Sequence changes in a minibinder designed against an NRDE family protein

The target is an NRDE family protein from Bacteroidota, and the sequence used may represent a single domain of it. The modelled binding site is made mostly of loops and neighbouring strands, and includes the target's C-terminus.

Target sequence: MCTVSFYQDHEKVIITSNRDEKIHRPLAEMPQFENLNGKKIAFPKDPQAGGTWFAVDEYGAAFVLLNGAATPHTPSPPYRKSRGLILLDLASATDFEEAWYQIDLNQIEPFTVIVFQKNKLLENRWNGREKTCVNLDPFSPTIWSSSTLYAPEIIQQRKEWFHDFLNQNQYNLEAKKLIDFHTTTQRNDTENGLIIKRNNLTQTKNVTQFVYHSTEFTLLHLDLINGKREALTHSML

Starting sequence of the 80-residue, three-helix binder: MSRSSRRRRALARRFERAMYRRARRHLRRARAIARGGGTREEIRRRILALIFPKARGASQAMIDAMWDLFLEHVRRLRKQ

Here is the predicted structure of the unmutated complex.
Amino acid sequence: MCTVSFYQDHEKVIITSNRDEKIHRPLAEMPQFENLNGKKIAFPKDPQAGGTWFAVDEYGAAFVLLNGAATPHTPSPPYRKSRGLILLDLASATDFEEAWYQIDLNQIEPFTVIVFQKNKLLENRWNGREKTCVNLDPFSPTIWSSSTLYAPEIIQQRKEWFHDFLNQNQYNLEAKKLIDFHTTTQRNDTENGLIIKRNNLTQTKNVTQFVYHSTEFTLLHLDLINGKREALTHSML
Amino acid sequence: MSRSSRRRRALARRFERAMYRRARRHLRRARAIARGGGTREEIRRRILALIFPKARGASQAMIDAMWDLFLEHVRRLRKQ
Repeated sequence: MCTVSFYQDHEKVIITSNRDEKIHRPLAEMPQFENLNGKKIAFPKDPQAGGTWFAVDEYGAAFVLLNGAATPHTPSPPYRKSRGLILLDLASATDFEEAWYQIDLNQIEPFTVIVFQKNKLLENRWNGREKTCVNLDPFSPTIWSSSTLYAPEIIQQRKEWFHDFLNQNQYNLEAKKLIDFHTTTQRNDTENGLIIKRNNLTQTKNVTQFVYHSTEFTLLHLDLINGKREALTHSML
Repeated sequence: MSRSSRRRRALARRFERAMYRRARRHLRRARAIARGGGTREEIRRRILALIFPKARGASQAMIDAMWDLFLEHVRRLRKQ
């Protein structure tokens, strides 16, 4: 939806997402496994569209959606299918790279999907005309911000805040430190900080975090509106 | 379907059954390896060396593919 960070060291993979959404959109349902196309997938559910922005499969692959591609777009409705349902279609495939190559995105609103699968970190974008897939170094921590919510200079500032945070921690992070970054950085900036509240339009509604360690993972969901939190733990063995 | 395609599929099914039996045989020891600690990649390689002794020295791409296949067989075992 809005903000995603990726961090990996030799012991763990940590993916953290802030969801900024319209104030009136219903709260997400807490993560649980569903069987989709023969694969068990855990995700917080958007009850309005039935999709998600953060999906994890039973093998420890993670699929995280941001609205928009690399640059801002002008909305051109109607769209054929919600991006959150597209995310579930992709996450339920056997192999993401093949599914991305094959999928028809005609009349789908522009989006970015960050994928961790088979030890690869992939940045995938649909700009309304073309699909791209970039293989990134998973040992180089990265942060993304939605081009639909944040101006290019703000996206760059957020990368600088993340870079400073990495340096302050000597590039040695635990899951809680990333939650702290996602919830406290530039807290007084309600327009462009990591937690936003833009009058009666848009606010940061939740933080979701995937932590993969050894042969198990945890998917944590923090609902910032009602204060509830739940964690789902899955052993792959 | 060609004769060579049928033969390839028959060989693949035998390989899969053999992998399933090895996963079942070694699952308790694989879990002990995971609890014993180490980096994520060290744990994967130790488990795969237990399941498939020929995995020693395998490329990263091969390790990743073998790990996914192993997890699929573990998934089948857990549904029993």

All structures and effects on binding described here are computational predictions, not measurements. Residues belong to the binder unless identified as the target's, and each round modifies the parent sequence, meaning the best design up to that point.

In the starting model, R31 of helix 1 and F70 and V74 of helix 3 gather around the target's terminal L237. On helix 2, R40 rests against target Y212 and forms hydrogen bonds with target Q8, H10 and N119. Helix 3 also runs past target E58, Y59 and M236.

In round 1, predicted binding by the I43K variant trails that of the starting design. I43, on helix 2, lies against target S214, whereas the lysine variant cannot be placed reliably on the target. A long, charged side chain may be a poor substitute for a compact hydrophobic one here, and the change is dropped.

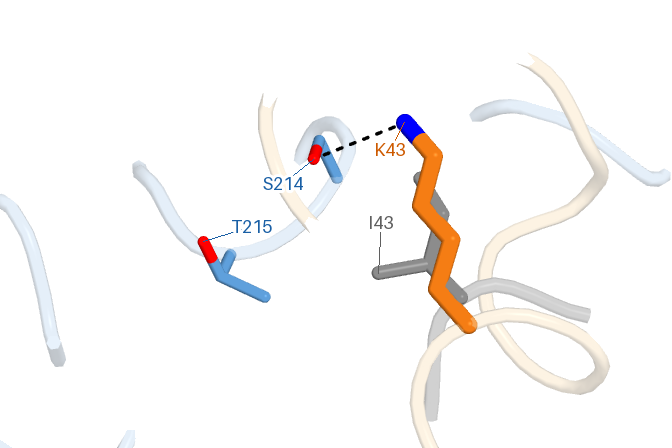
I43K near target S214 and T215, with the old side chain in gray, the new one in orange and target residues in blue. Throughout, dashed lines are the polar contacts of just the one model drawn; only those that persist from model to model count as bonds in the text.

Swapped into the parent sequence in round 2, R44E boosts predicted binding. The helix 2 arginine only grazes target N119, but the glutamate forms a hydrogen bond with it, plausibly because a carboxylate is a good acceptor. R40 gives up its bonds to target Q8, H10 and N119 for one to the backbone of target Y59. T39 takes over the backbone pairing with target H10, and L27 meets target L237. R44E is carried forward.

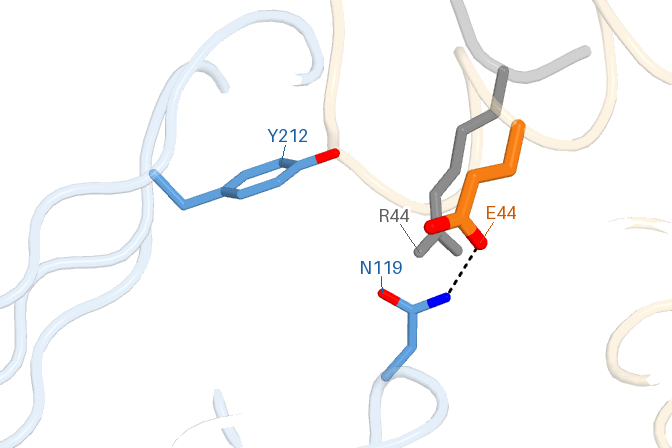
R44E with target N119 and Y212.

Carrying R3V/R24K/L71I in round 3, the binder is predicted to attach more firmly. Positions 3 and 24, on helix 1, make no persistent target contact before or after. On helix 3, I71 keeps the leucine's hydrophobic contacts with target Y59 and M236. W67 gains contact with target M236, while D68 loses a salt bridge to target K118 and R75 a hydrogen bond to target Y59. Isoleucine may fit this patch better, but its share of the gain cannot be separated. All three changes are kept.

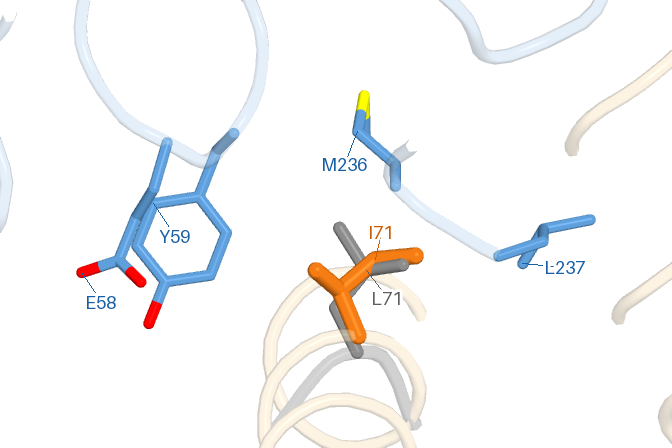
L71I with target E58, Y59, M236 and L237.

What S5K does in round 4 is leave predicted binding about as it was. Neither serine nor lysine at this helix 1 position engages the target consistently, and a new contact between A34 and target T215 brings no clear benefit. The parent sequence retains serine.

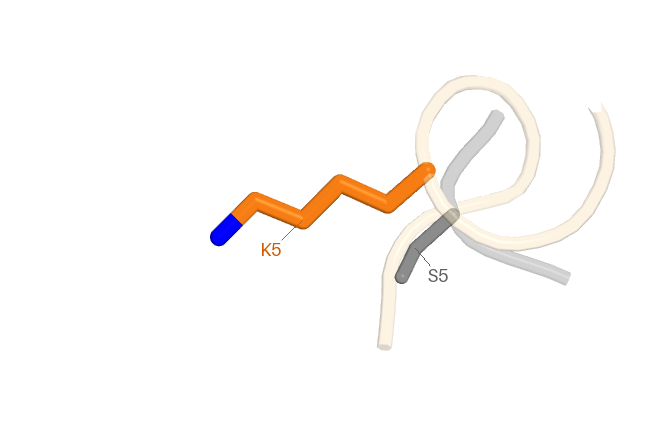
S5K, with the old binder laid onto the new pose and no target residue near enough to draw.

With R40F/D64Q/D68M in round 5, the binder is expected to bind far less tightly. In the parent sequence, R40 forms hydrogen bonds to the backbone of target Y59 and G60 and lies against target G60, F116 and Y212. On helix 3, D64 touches target K118 and D68 touches target Y59. The variant has no dependable bound arrangement. Phenylalanine cannot supply arginine's hydrogen bonds, although replacing either aspartate could also contribute. The set is discarded.

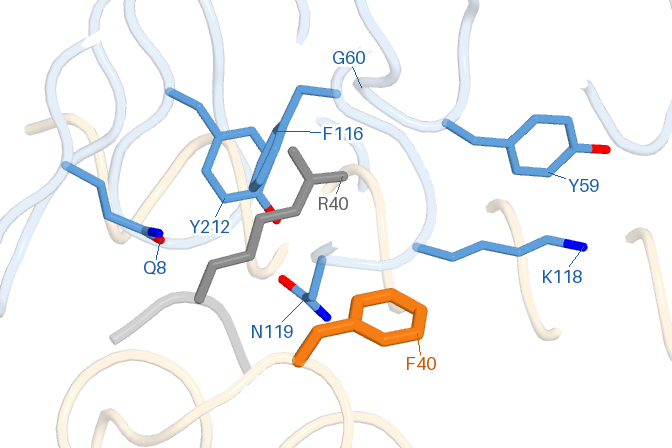
R40F, laid onto the earlier design's pose, with target Q8, Y59, G60, F116, K118, N119 and Y212.

In round 6, computed binding by the I71M variant falls far behind that of the parent sequence. Isoleucine sits against target Y59 and M236, and with methionine the binder's placement becomes uncertain. Since leucine and isoleucine are both accommodated, this patch may prefer a branched aliphatic side chain to a more flexible, unbranched one. I71 stays.

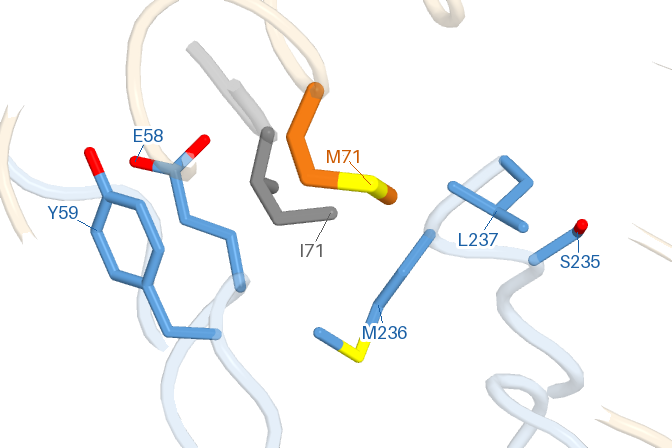
I71M, laid onto the earlier design's pose, with target E58, Y59, S235, M236 and L237.

Introduced in round 7, the H73Q change boosts modelled binding. Neither residue at this helix 3 position holds a contact with the target. Elsewhere, A34 shifts its packing from target S214 to T215, and R78 loses a hydrogen bond to the backbone of target L237. These differences do not explain the gain. H73Q joins the parent sequence.

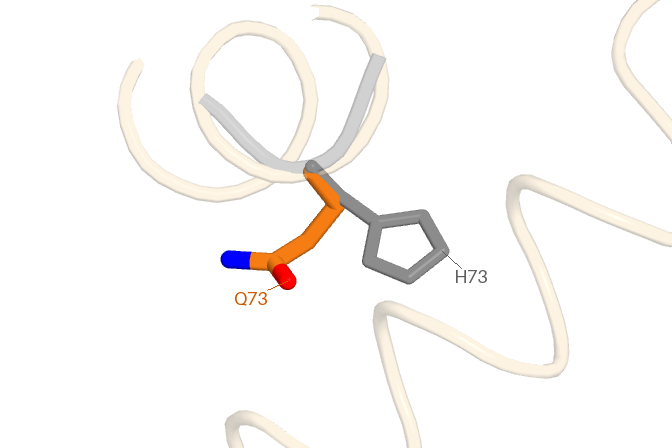
H73Q, with no target residue close enough to be shown.

Carrying L27D/I43L/E44T in round 8, the binder is predicted to attach much less firmly. Beforehand, L27 on helix 1 contacts target L237, I43 brushes target S214 and T215, and E44 bonds to target N119. Afterwards, no reliable complex emerges. Aspartate would put a charge beside the target's leucine, and threonine may be too short to reach its asparagine, but no single change can be blamed. None is kept.

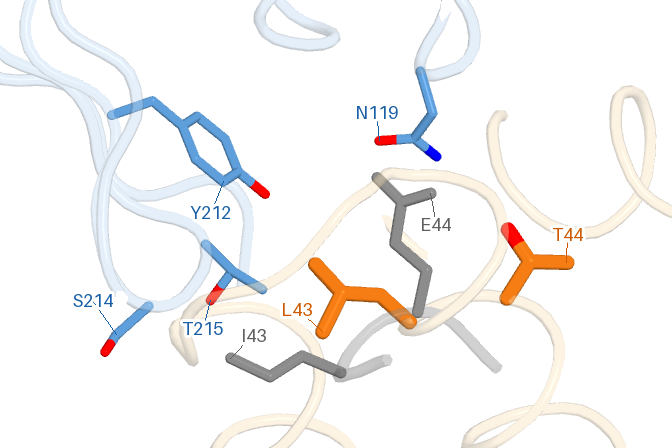
E44T and I43L, laid onto the earlier design's pose, with target N119, Y212, S214 and T215.

The effect of R75K in round 9 is to reduce predicted binding sharply. R75, on helix 3, forms a salt bridge with target E58, and the lysine variant cannot be positioned with confidence. Positive charge alone thus seems insufficient, perhaps because the pairing needs arginine's reach and its broad guanidinium group. Arginine is retained.

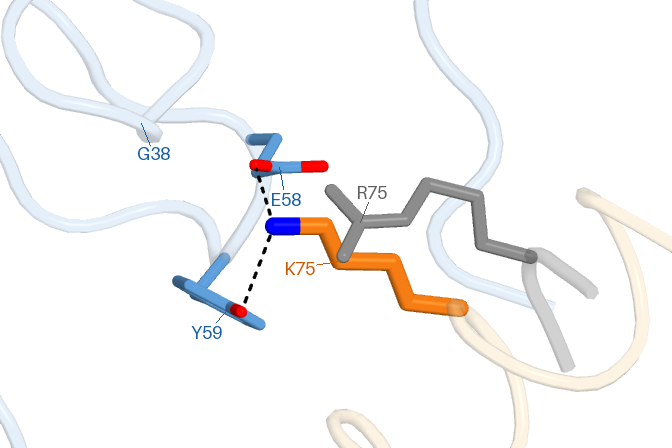
R75K with target G38, E58 and Y59.

With D68K in round 10, the binder is expected to bind less tightly. Lysine rests against target Y59 as the aspartate does, but W67 loses its contact with target M236. Reversing the charge near target K118 may introduce repulsion. The parent sequence keeps D68.

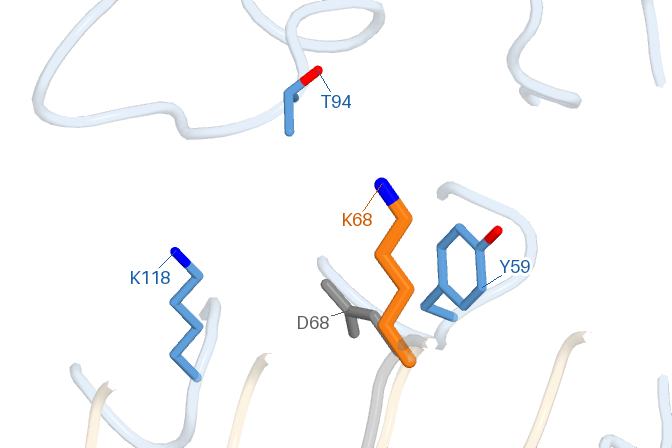
D68K with target Y59, T94 and K118.

In round 11, predicted binding by the A18P variant surpasses that of the parent sequence. Position 18, in helix 1, has no lasting target contact with either residue. However, S5 gains a hydrogen bond to target T94, and A34 regains its packing against target S214. Proline tends to bend or interrupt a helix, which here may bring the binder's N-terminal segment into a better position. A18P is carried forward.

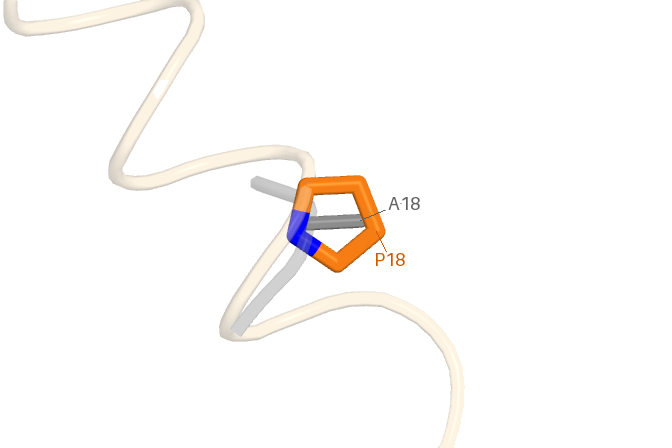
A18P, with no target residue within drawing distance.

Swapped into the parent sequence in round 12, R78W severely impairs predicted binding. Near the end of helix 3, R78 forms a hydrogen bond to the backbone of target S235 and lies along target L237. The tryptophan variant yields no trustworthy pose, possibly because a bulky, rigid ring cannot reproduce both interactions. It is set aside.

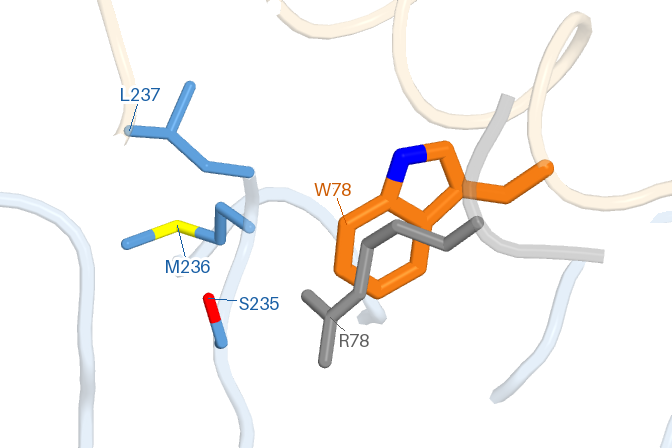
R78W with target S235, M236 and L237.

Carrying R78K in round 13, the binder is predicted to attach with about equal firmness. Lysine preserves both the bond to the target S235 backbone and the contact with target L237, although A34 no longer packs against target S214. A long, flexible chain ending in a positively charged donor appears sufficient here. With no clear gain, R78 remains.

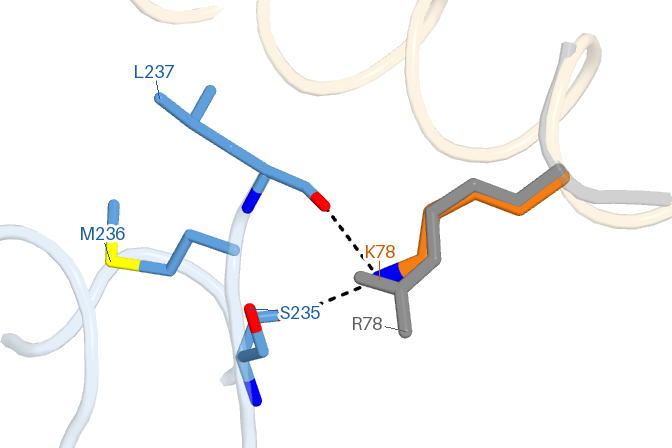
R78K with target S235, M236 and L237.

What R78S does in round 14 is greatly reduce computed binding. Serine maintains neither of arginine's contacts with target S235 and L237, which suggests that it is too short. A34 also loses its packing against target S214 and T215, and T39 its backbone bond to target H10. New bonds from R40 to target H10 and N119, and contact between I43 and target S214, evidently do not compensate. The change is dropped.

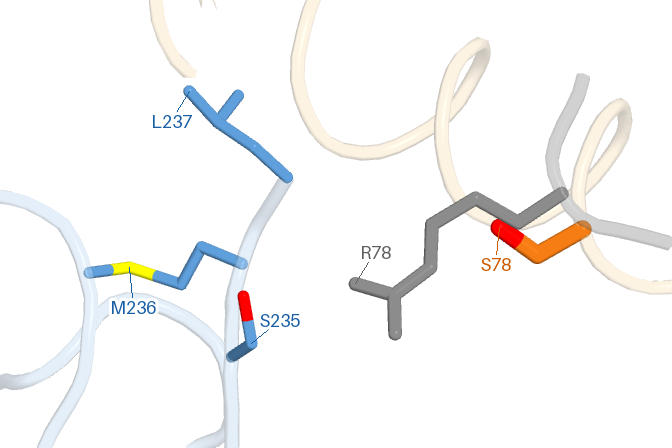
R78S with target S235, M236 and L237.

With E41S/W67I/I71F in round 15, the binder is expected to bind much less tightly. On helix 2, E41 lies against target N119, which serine only skims. The light contact between W67 and target M236 disappears with isoleucine. F71 keeps target M236 but exchanges target Y59 for L237, and R40 loses contact with target F116. An aromatic ring may fit position 71 poorly, though the two smaller replacements could matter as much. The parent sequence is unchanged.

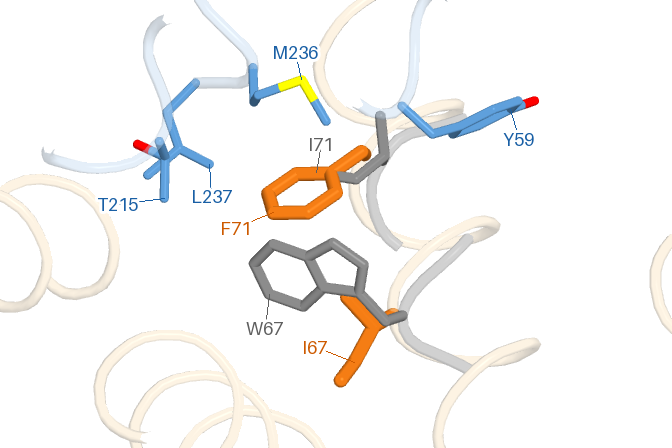
I71F and W67I with target Y59, T215, M236 and L237.

The best design overall is the one from round 11, which carries R3V/A18P/R24K/R44E/L71I/H73Q. Its predicted binding is far better than that of the starting design, and its interface is modelled with confidence.

Final sequence: MSVSSRRRRALARRFERPMYRRAKRHLRRARAIARGGGTREEIERRILALIFPKARGASQAMIDAMWDLFIEQVRRLRKQ

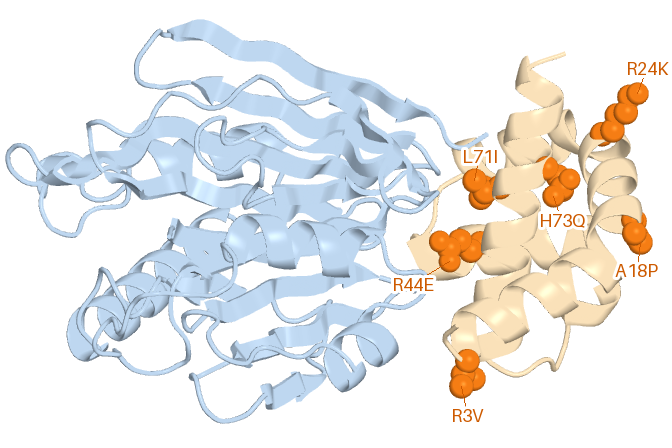
The whole final complex, with the target in pale blue, the binder in pale orange and side chains that differ from the start as orange spheres.

The predictions favor a binder that surrounds the target's C-terminus with hydrophobic side chains and anchors it through backbone hydrogen bonds. L27, F70 and V74 cover target L237, and a branched aliphatic residue at position 71 spans target Y59 and M236. R31 bonds to the backbone of target L237, while position 78 needs a long donor, arginine or lysine, to reach the backbone of target S235.

Around this patch, the favored design has arginine at 75 for target E58, arginine at 40 for the backbone of target Y59 and G60, glutamate at 44 for target N119, and D68 and E72 beside target Y59. A34 and T39 add backbone bonds to target S214 and H10, respectively, and the binder's N-terminal segment reaches target T94 and E98. Proline at 18 and glutamine at 73 are also favored, apparently for indirect reasons.

The predictions argue against lysine at 43, 68 or 75, methionine at 71, and tryptophan or serine at 78. Aspartate at 27 and phenylalanine at 40 or 71 are also suspect, although each appears only alongside other changes.